# A nanobody against the Vibrio cholerae ASCH domain-containing protein: design review

The target is an ASCH domain-containing protein from Vibrio cholerae, and the binder is a nanobody. Every pose and verdict here is a structure prediction model's opinion of the interface, not a laboratory measurement.

Target sequence: DLLLRGEKRASCSLEYWYSQKGELMPQVGHLQVVTNWDGKPICIIEITSVSKCQYNQVSEDFAASEGEGDKSLAWWQEAHRNFFSRECHELGIEFREDMLLVLEHFKVVYH

Starting design: QVQLQESGGGLVQPGGSLTLSCAASGYTYGIKLMGWFRQAPGKENEGVAAINLISGSTTYADSVKGRFTISRDNAKDTVYLRMNSLKPEDTAIYYCASSRSDLRIRSLFKYWGQGTQVTVSS

Computed backbone of the complex, before any changes:
């Protein structure tokens, strides 16, 4: 929904997840078929950028690009502090304001 | 990797209520969405409700809006589906599913539970 309306154009995750837990990094140019709740194809998205950024240095523009909540940086910070703190606790590490995130952008390339 | 365990299913009369629980365990790091899907006999699996574990935002199938509520226990990797005003057409196996994507797209839900039966009959 948000994706097709162009409201959600980015996502993020802890870099720790990729470096320490062996998940495959998102790759620029990777295509993914998007399906609806019934499993029917509705569009294709492409990863357009992948970068790293400390949590406390995420920009207002990125927060707006994630498209969640009220799209403000303040909301983004609170929501992600809560989420990443829980994630860190389960991993047995301490959340820090300067922890490295992987930021990815994407766009609909076929509809 | 991620293991999902549903509970709370059962037999209920029309108009009744049930609450389903889904506990996630194993490698739960990075799960951004949890949701409920259902499959009635002879029908395709359909999405019921989902919750974004970052924002708390929810999505519901039109057929259950106003009757079902998805929620999350902030202290645990547990998600609930409170089902009110149950109808015979709600009879199905209900599956919990999770995704490391924050896109509410069925094909991205990679981890599924075994399902719990909900039967609504007089």
């Amino acid at each position: 929904d948000l994706l097709l309306r162009g409201e959600k154009r980015a996502s993020c995750s802890l870099e720790y997840w990729y470096s320490q837990k062996g998940e495959l990094m998102p790759q620029v140019g990777h295509l993914q078929v998007v399906t609806n709740w019934d499993g029917k194809p509705i569009c294709i998205i492409e990863i357009t950028s992948v970068s790293k950024c400390q949590y406390n240095q995420v920009s207002e523009d990125f927060a707006a690009s994630e498209g969640e909540g009220d799209k403000s940086l303040a909301w983004w910070q609170e929501a992600h502090r809560n989420f990443f703190s829980r994630e860190c606790h389960e991993l047995g590490i301490e959340f820090r304001e300067d922890m490295l995130l992987v930021l990815e952008h994407f766009k609909v390339v076929y509809h | 990797q991620v293991q999902l365990q549903e509970s709370g299913g059962g037999l209920v009369q029309p108009g009744g209520s049930l609450t389903l629980s889904c506990a996630a365990s194993g490698y739960t790091y990075g799960i951004k969405l949890m949701g409920w899907f259902r499959q009635a006999p002879g029908k395709e699996n359909e999405g019921v409700a989902a919750i974004n574990l970052i924002s708390g935002s929810t999505t519901y199938a039109d057929s259950v809006k106003g009757r079902f509520t998805i929620s999350r226990d902030n202290a645990k990797d547990t998600v609930y589906l409170r089902m009110n005003s149950l109808k015979p057409e709600d009879t199905a196996i209900y599956y919990c599913a999770s995704s490391r994507s924050d896109l509410r797209i069925r094909s991205l839900f990679k981890y599924w539970g075994q399902g719990t039966q909900v039967t609504v009959s007089s």

Both chains are numbered sequentially from their first residue.

In the starting pose, all three binder loops touch the target. CDR1 lies by target helix residues Trp17, Glu87, Glu90 and Leu91, and its Lys32 hydrogen-bonds to Ser11 and to the backbone of Cys12. CDR2 places Ile54 on a helical patch of Ala79, His80 and Phe83, with Ser55 beside Trp75. In CDR3, Asp102 forms a salt bridge with target Lys8, and Ile105 packs on strand residue Val34. Binder residues Phe37, Ala50 and Thr59 surround target Trp37.

## Round 1: Gly30→Lys, Leu53→Ile, Ile54→Leu, Ser107→Leu

This round makes four swaps. Gly30 in CDR1 gives a backbone hydrogen bond to target Glu87. In CDR2, Ile54 covers Ala79, His80 and Phe83, while Leu53 only grazes Phe83. Ser107 in CDR3 lies lightly against Val33 and Thr35.

The variant ranks worse than the starting design, which stays the working design. Its predicted placement is too uncertain to read new contacts from, and with four swaps together, none can be singled out.

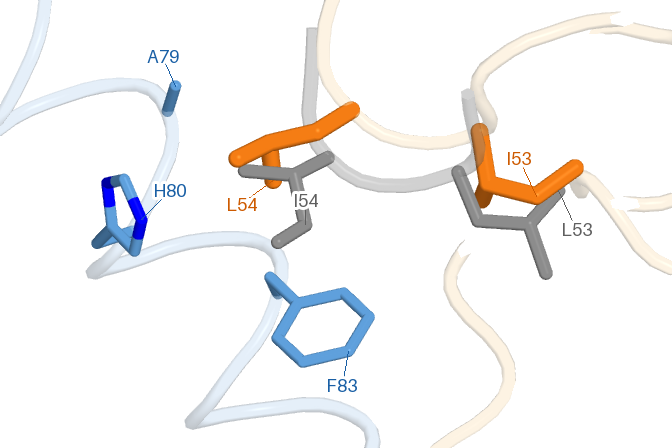
Close-up of Ile54→Leu and Leu53→Ile with target residues Ala79, His80 and Phe83; old side chains are gray, new ones orange and the target's residues blue. Here and below, any dashes link polar atoms that lie close in one sampled model; a bond that most other predictions lack is treated as absent in the text.

## Round 2: Thr28→Lys, Tyr29→Leu, Ile54→Ala, Thr59→Ala

In the working design, Thr28 hydrogen-bonds to target Glu90 and Tyr29 packs on Trp17 and Leu91. Ile54 sits on the Ala79, His80 and Phe83 patch, and Thr59 rests against Trp37. All four change.

By the model, this version is less likely to bind, and the working design is unchanged. No dependable new contacts emerge. Alanine is smaller than either residue it replaces, so lost coverage of the target may contribute, though the swaps are not separated.

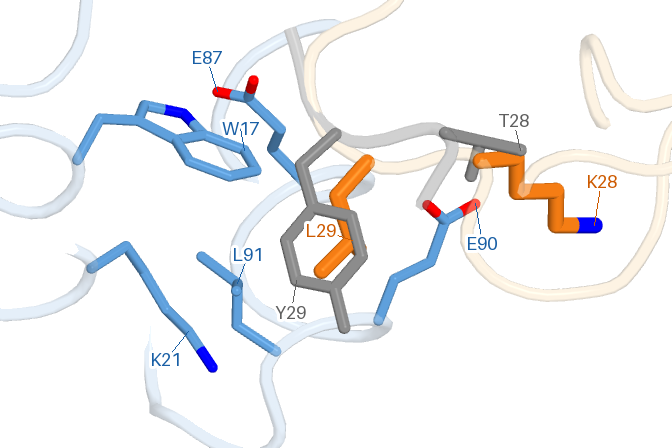
Close-up of Tyr29→Leu and Thr28→Lys with target residues Trp17, Lys21, Glu87, Glu90 and Leu91.

## Round 3: Gly30→Leu

A single swap replaces Gly30, whose backbone hydrogen-bonds to target Glu87, with a large hydrophobic residue. Target Trp17 is close by.

The result ranks worse, and Gly30 stays. The model offers no firm pose for Leu30. Perhaps the added bulk is hard to accommodate with the rest of the loop as it stands.

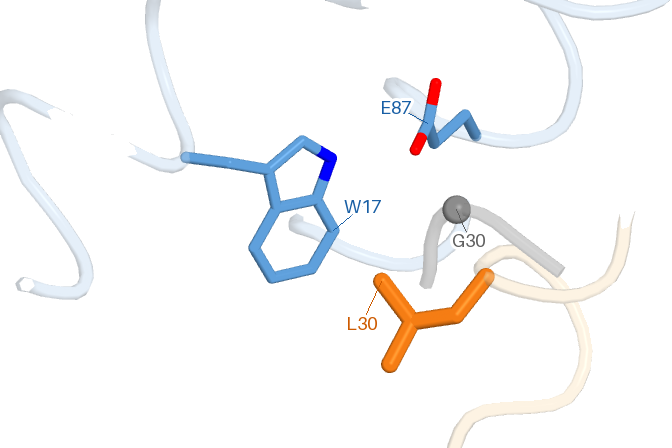
Close-up of Gly30→Leu with target residues Trp17 and Glu87.

## Round 4: Ile54→Leu

Here Ile54 changes alone. It is the CDR2 residue that packs on target Ala79, His80 and Phe83.

Leucine makes the design less likely to bind, by the model, so Ile54 is kept. The two side chains match in size and greasiness, which suggests that the patch is sensitive to side-chain shape. The variant's own contacts are not resolved well enough to show how.

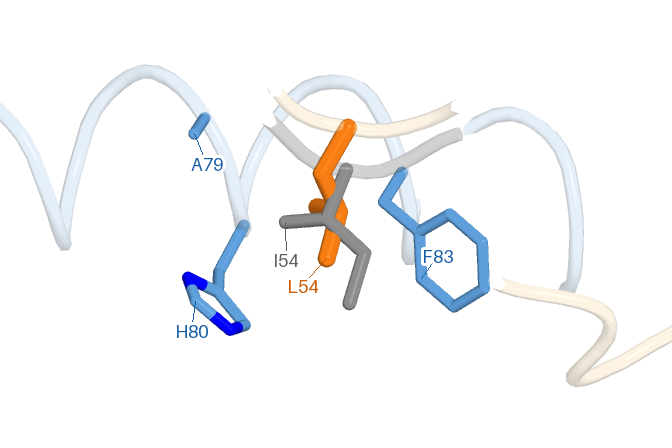
Close-up of Ile54→Leu with target residues Ala79, His80 and Phe83.

## Round 5: Lys32→Ser, Arg100→Ile, Ile105→Asn, Arg106→Met

Lys32 hydrogen-bonds to target Ser11 and the Cys12 backbone and packs on Phe83. Arg100 touches Glu23 only slightly. Ile105 packs on Val34, and the Arg106 side chain hydrogen-bonds to the backbone of Asp38. This round replaces all four.

The combination ranks worse and is set aside. Its interface is not confidently placed. Asparagine is a more polar partner for Val34 than isoleucine, a plausible cost, but one that cannot be separated from the other three changes.

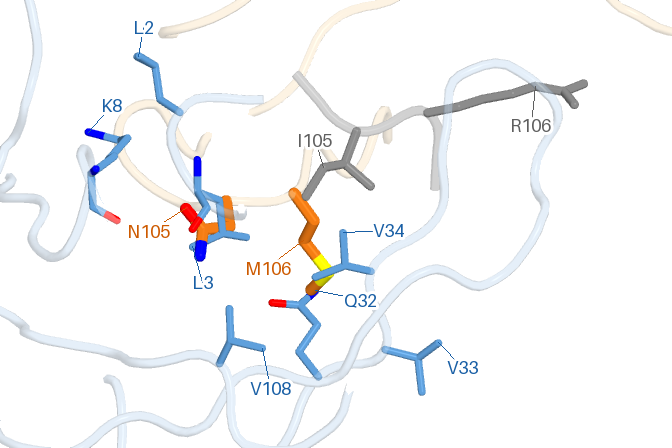
Close-up of Arg106→Met and Ile105→Asn, with the variant laid onto the earlier design's pose and target residues Leu2, Leu3, Lys8, Gln32, Val33, Val34 and Val108 drawn.

## Round 6: Ser55→Asp

Ser55 in CDR2 is small and uncharged, and it packs on target Trp75. The swap introduces a negative charge there.

Aspartate ranks worse, so serine remains. The model gives no clear new arrangement. A likely reading is that a charged group is poorly suited to the face of Trp75.

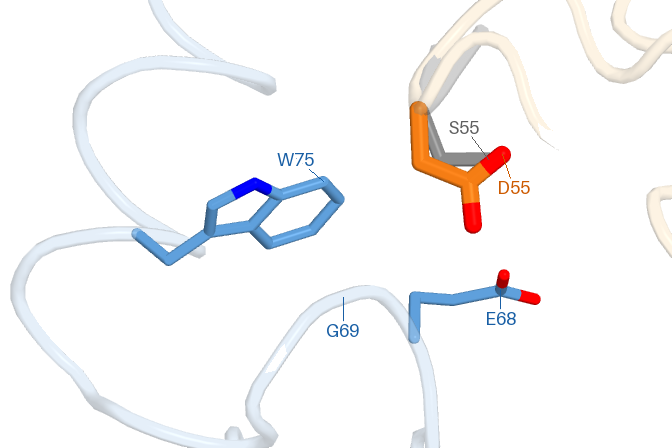
Close-up of Ser55→Asp with target residues Glu68, Gly69 and Trp75.

## Round 7: Gly30→Leu, Ile31→Val, Ile54→Val, Arg104→Met

Gly30 still offers its backbone hydrogen bond to target Glu87, and Ile54 still covers Ala79, His80 and Phe83. Ile31 brushes Phe83, and Arg104 has slight contact with Glu68. All four are swapped.

This version ranks better and becomes the working design, carrying Leu30, Val31, Val54 and Met104 forward. Leu30 now packs on Trp17 and Glu87, Val54 keeps all three of its predecessor's partners, and Met104 lies lightly against Trp37. Elsewhere, binder Leu103 gains packing on Phe106, while Thr28 loses its hydrogen bond to Glu90. Leu30 ranked worse alone, so its value may depend on its companions; which swap drives the gain is unknown.

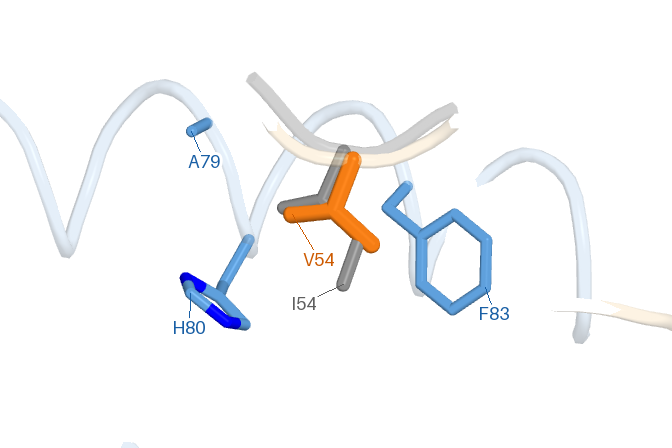
Close-up of Ile54→Val with target residues Ala79, His80 and Phe83.

## Round 8: Asp102→Asn

Asp102 in CDR3 forms a salt bridge with target Lys8, packs on it and hydrogen-bonds to Ser11. It also sits near two like charges, Glu66 and Glu68. Asparagine is similar in size but neutral.

The variant is less likely to bind, by the model, and Asp102 stays. Although the change removes the repulsion from the two glutamates, losing the charge that pairs with Lys8 probably costs more. The new pose is too uncertain to confirm this.

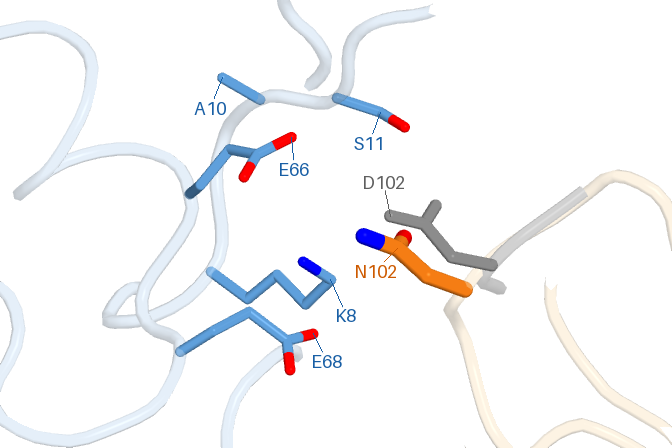
Close-up of Asp102→Asn with target residues Lys8, Ala10, Ser11, Glu66 and Glu68.

## Round 9: Ser55→Lys

In the working design, Ser55 packs on both Glu68 and Trp75 of the target. Lysine brings length and a positive charge next to that glutamate.

It ranks far worse, and serine is retained. Attraction to Glu68 might have been expected to help, yet no reliable contact appears. Together with the aspartate result, this suggests that the spot disfavors charge of either sign.

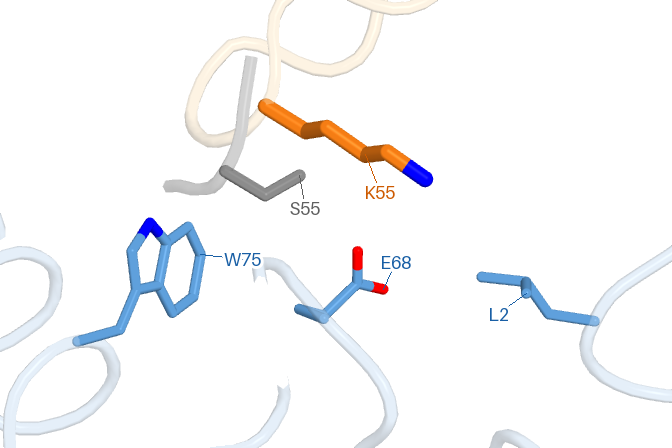
Close-up of Ser55→Lys with target residues Leu2, Glu68 and Trp75.

## Round 10: Thr28→Trp, Ser55→Arg, Ser57→Arg, Leu103→Phe

Thr28 now has only faint contact with target Trp17, and Ser57 has the same with Glu68. Ser55 packs on Glu68 and Trp75, while Leu103 packs on Lys8 and Phe106. Each receives a larger side chain.

The set ranks far worse, leaving the working design as it was. The contacts cannot be read with confidence. Too much added bulk is one possible reason, but the round does not show which position suffers.

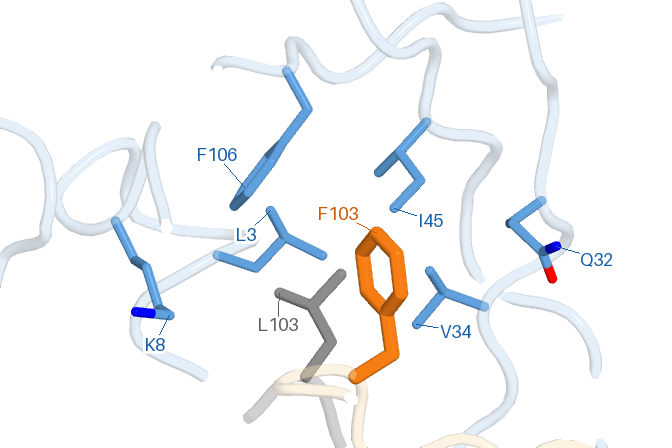
Close-up of Leu103→Phe, with the variant laid onto the earlier design's pose and target residues Leu3, Lys8, Gln32, Val34, Ile45 and Phe106 drawn.

## Round 11: Tyr29→Phe, Leu30→Gly, Val31→Phe, Val54→Ile

Tyr29 packs on target Glu23, and Leu30 on Trp17 and Glu87. Val31 makes slight contact with Phe83, and Val54 covers Ala79, His80 and Phe83. Two of these swaps restore starting residues, Gly30 and Ile54.

The outcome is level with the working design, which is not replaced. Phe29 packs on Trp17, Glu87 and Leu91, Gly30 regains its backbone hydrogen bond to Glu87, and Ile54 keeps the helical patch. Lys32 gains a hydrogen bond to Ser13, but Phe109 loses its packing on Trp37. These gains and losses may roughly cancel.

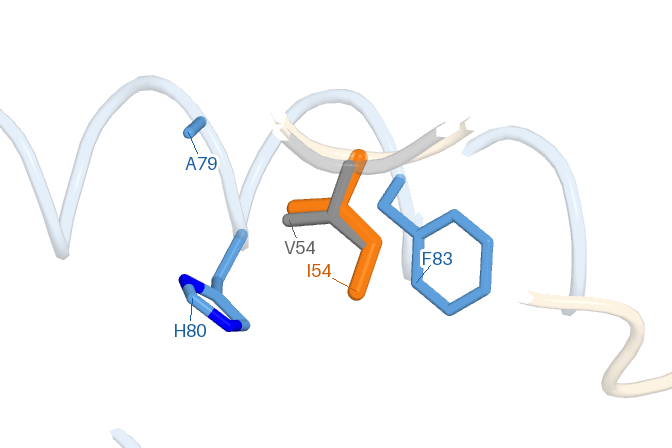
Close-up of Val54→Ile with target residues Ala79, His80 and Phe83.

## Round 12: Leu108→Glu

Leu108, late in CDR3, only skims target Gln32. The swap trades a greasy side chain for a negatively charged one.

The design ranks far better, and Glu108 joins the working design. Its own contact with Gln32 is as slight as before, so local contacts don't explain the jump. Elsewhere, Arg100 gains a salt bridge with Glu23, Met104 gains a backbone-to-backbone hydrogen bond with Thr35, and Leu30 packs on Ser13. In exchange, packing is lost from Leu30 to Glu87, Lys32 to Phe83 and Asp102 to Lys8. The new salt bridge may contribute.

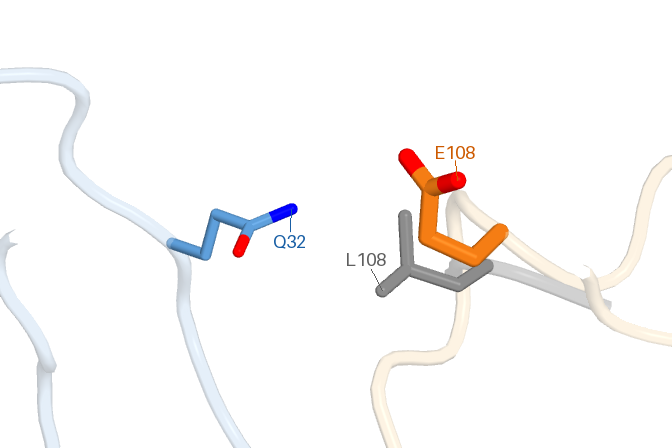
Close-up of Leu108→Glu with target residue Gln32.

## Round 13: Val54→Ile

Val54 now packs on target His80 and Phe83. This round tests the slightly larger isoleucine by itself.

The two rank about the same, and Val54 stays. Isoleucine adds packing on Ala79 without a predicted advantage, so the patch seems to tolerate either side chain.

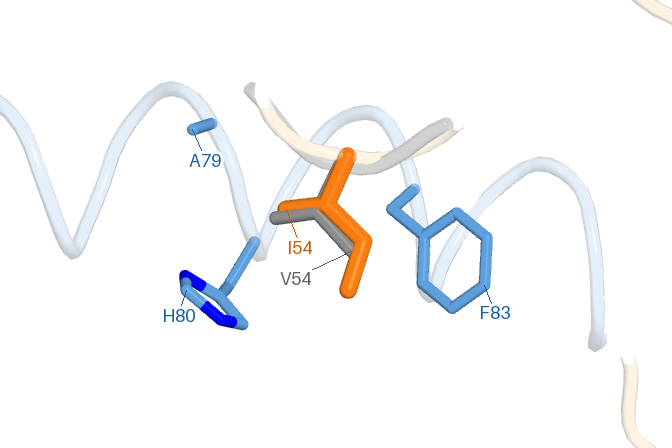
Close-up of Val54→Ile with target residues Ala79, His80 and Phe83.

## Round 14: Leu30→Gly, Lys32→Tyr, Asp102→Arg, Ile105→Leu

Leu30 packs on target Ser13, Trp17 and Glu23. Lys32 hydrogen-bonds to Ser11 and the Cys12 backbone, Asp102 holds its salt bridge with Lys8, and Ile105 packs on Gln32 and Val34. All four change together.

This variant ranks far worse and is not carried forward. No trustworthy pose replaces the old one. Arginine at 102 would set positive charge against Lys8, a probable penalty, though its share is not isolated.

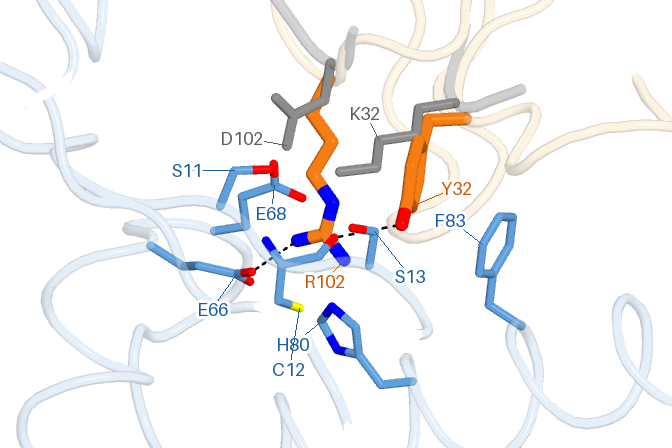
Close-up of Asp102→Arg and Lys32→Tyr with target residues Ser11, Cys12, Ser13, Glu66, Glu68, His80 and Phe83.

## Round 15: Leu30→Ile, Val54→Met, Arg100→Phe, Leu103→Asp

Leu30 keeps its packing on Ser13, Trp17 and Glu23, and Val54 its packing on His80 and Phe83. Arg100 forms a salt bridge with Glu23. Leu103 packs on target Leu3, Lys8 and Phe106.

With all four replaced, the design is far less likely to bind, by the model, and the working design stands. The new contacts remain unclear. Phenylalanine cannot keep the charge pairing with Glu23, which may be part of the loss.

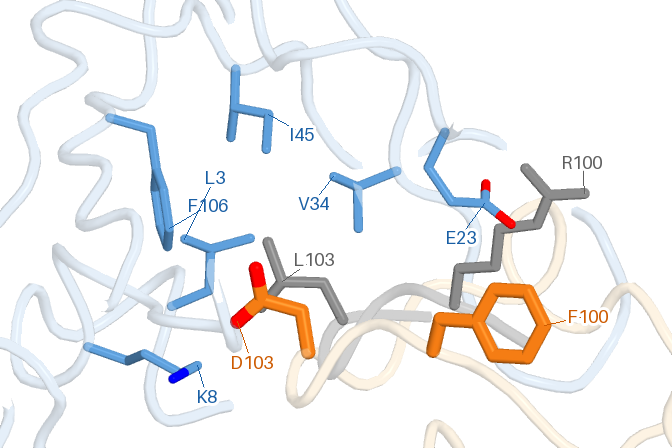
Close-up of Leu103→Asp and Arg100→Phe with target residues Leu3, Lys8, Glu23, Val34, Ile45 and Phe106.

## Round 16: Leu30→Gly, Val54→Ile, Met104→Val, Arg106→Leu

Leu30 and Val54 have the same partners as in the previous round. Met104 packs on target Thr35 and Trp37 and shares a backbone-to-backbone hydrogen bond with Thr35. Arg106 lies loosely near Val33, Thr35, Asp38 and Gly39.

The combination ranks far worse, so none of it is kept. Yet many contacts survive: Gly30 hydrogen-bonds through its backbone to Glu87, Ile54 covers the helical patch, Val104 keeps Met104's partners, and Leu106 packs on Thr35. Tyr29, Lys32 and Phe109 even gain contacts. The contacts don't explain the drop.

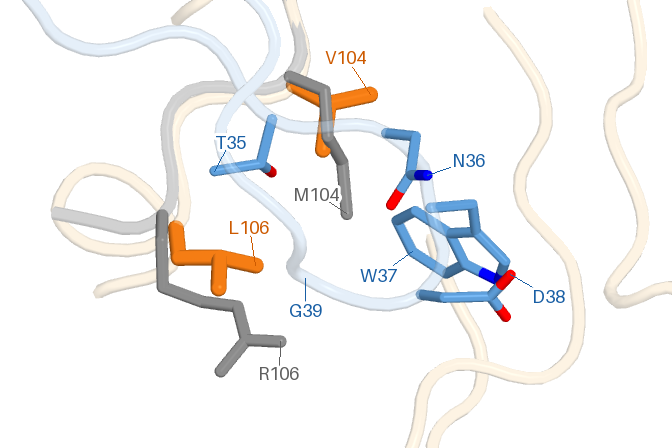
Close-up of Met104→Val and Arg106→Leu with target residues Thr35, Asn36, Trp37, Asp38 and Gly39.

## Round 17: Met104→His

Met104 is swapped alone. It packs on target Thr35 and Trp37, and its backbone pairs with that of Thr35.

Histidine ranks better and enters the working design. His104 keeps the backbone hydrogen bond and the packing on Trp37 but loses the packing on Thr35. Farther away, Asn74 gains packing on Arg86, and Leu30 loses Ser13. An aromatic ring may suit Trp37 better than methionine's flexible chain.

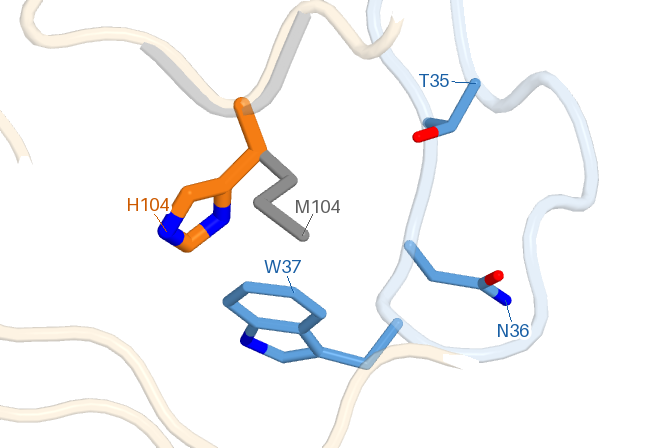
Close-up of Met104→His with target residues Thr35, Asn36 and Trp37.

## The overall best design

The design from round 17 is the overall best. It differs from the start by Gly30→Leu, Ile31→Val, Ile54→Val, Arg104→His and Leu108→Glu. It ranks far better than the starting design, with moderate confidence in its predicted interface.

Final design: QVQLQESGGGLVQPGGSLTLSCAASGYTYLVKLMGWFRQAPGKENEGVAAINLVSGSTTYADSVKGRFTISRDNAKDTVYLRMNSLKPEDTAIYYCASSRSDLHIRSEFKYWGQGTQVTVSS

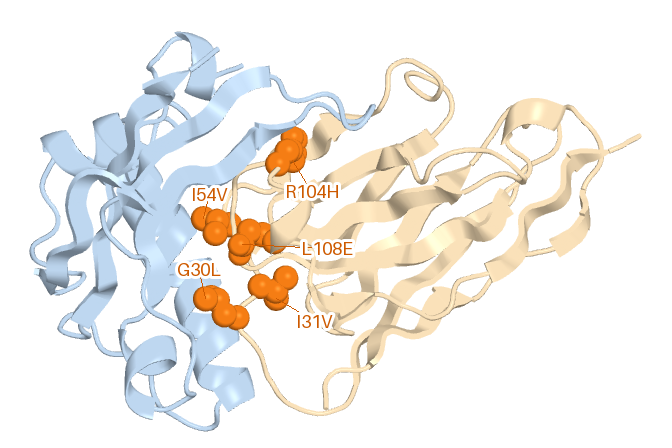
The whole final complex, with the target pale blue, the binder pale orange and the side chains that differ from the start shown as orange spheres.

## What this target wants from a binder

The predictions favor a compact, branched hydrophobic residue at binder position 54, over target Ala79, His80 and Phe83. Valine and isoleucine are nearly interchangeable, while leucine ranks worse. Next door, position 55 favors small, uncharged serine beside Trp75; aspartate and lysine both lose when tested alone.

In CDR3, the predictions favor a negative charge at 102 to pair with target Lys8, since even neutral asparagine ranks worse. Histidine is preferred to methionine at 104, against Trp37, and glutamate strongly to leucine at 108, for reasons the contacts leave open.

Other positions call for more caution. Leucine at 30 loses alone in the starting design but belongs to a winning combination, so it is best judged in context. Lys32, Arg100, Leu103 and Ile105 make sensible contacts in the final pose, and every combination that replaces any of them ranks worse or far worse. None was tested alone, so keeping them is prudent rather than proven.

The main things to avoid are charge at 55, loss of the acid at 102, and the assumption that preserved contacts guarantee a good ranking.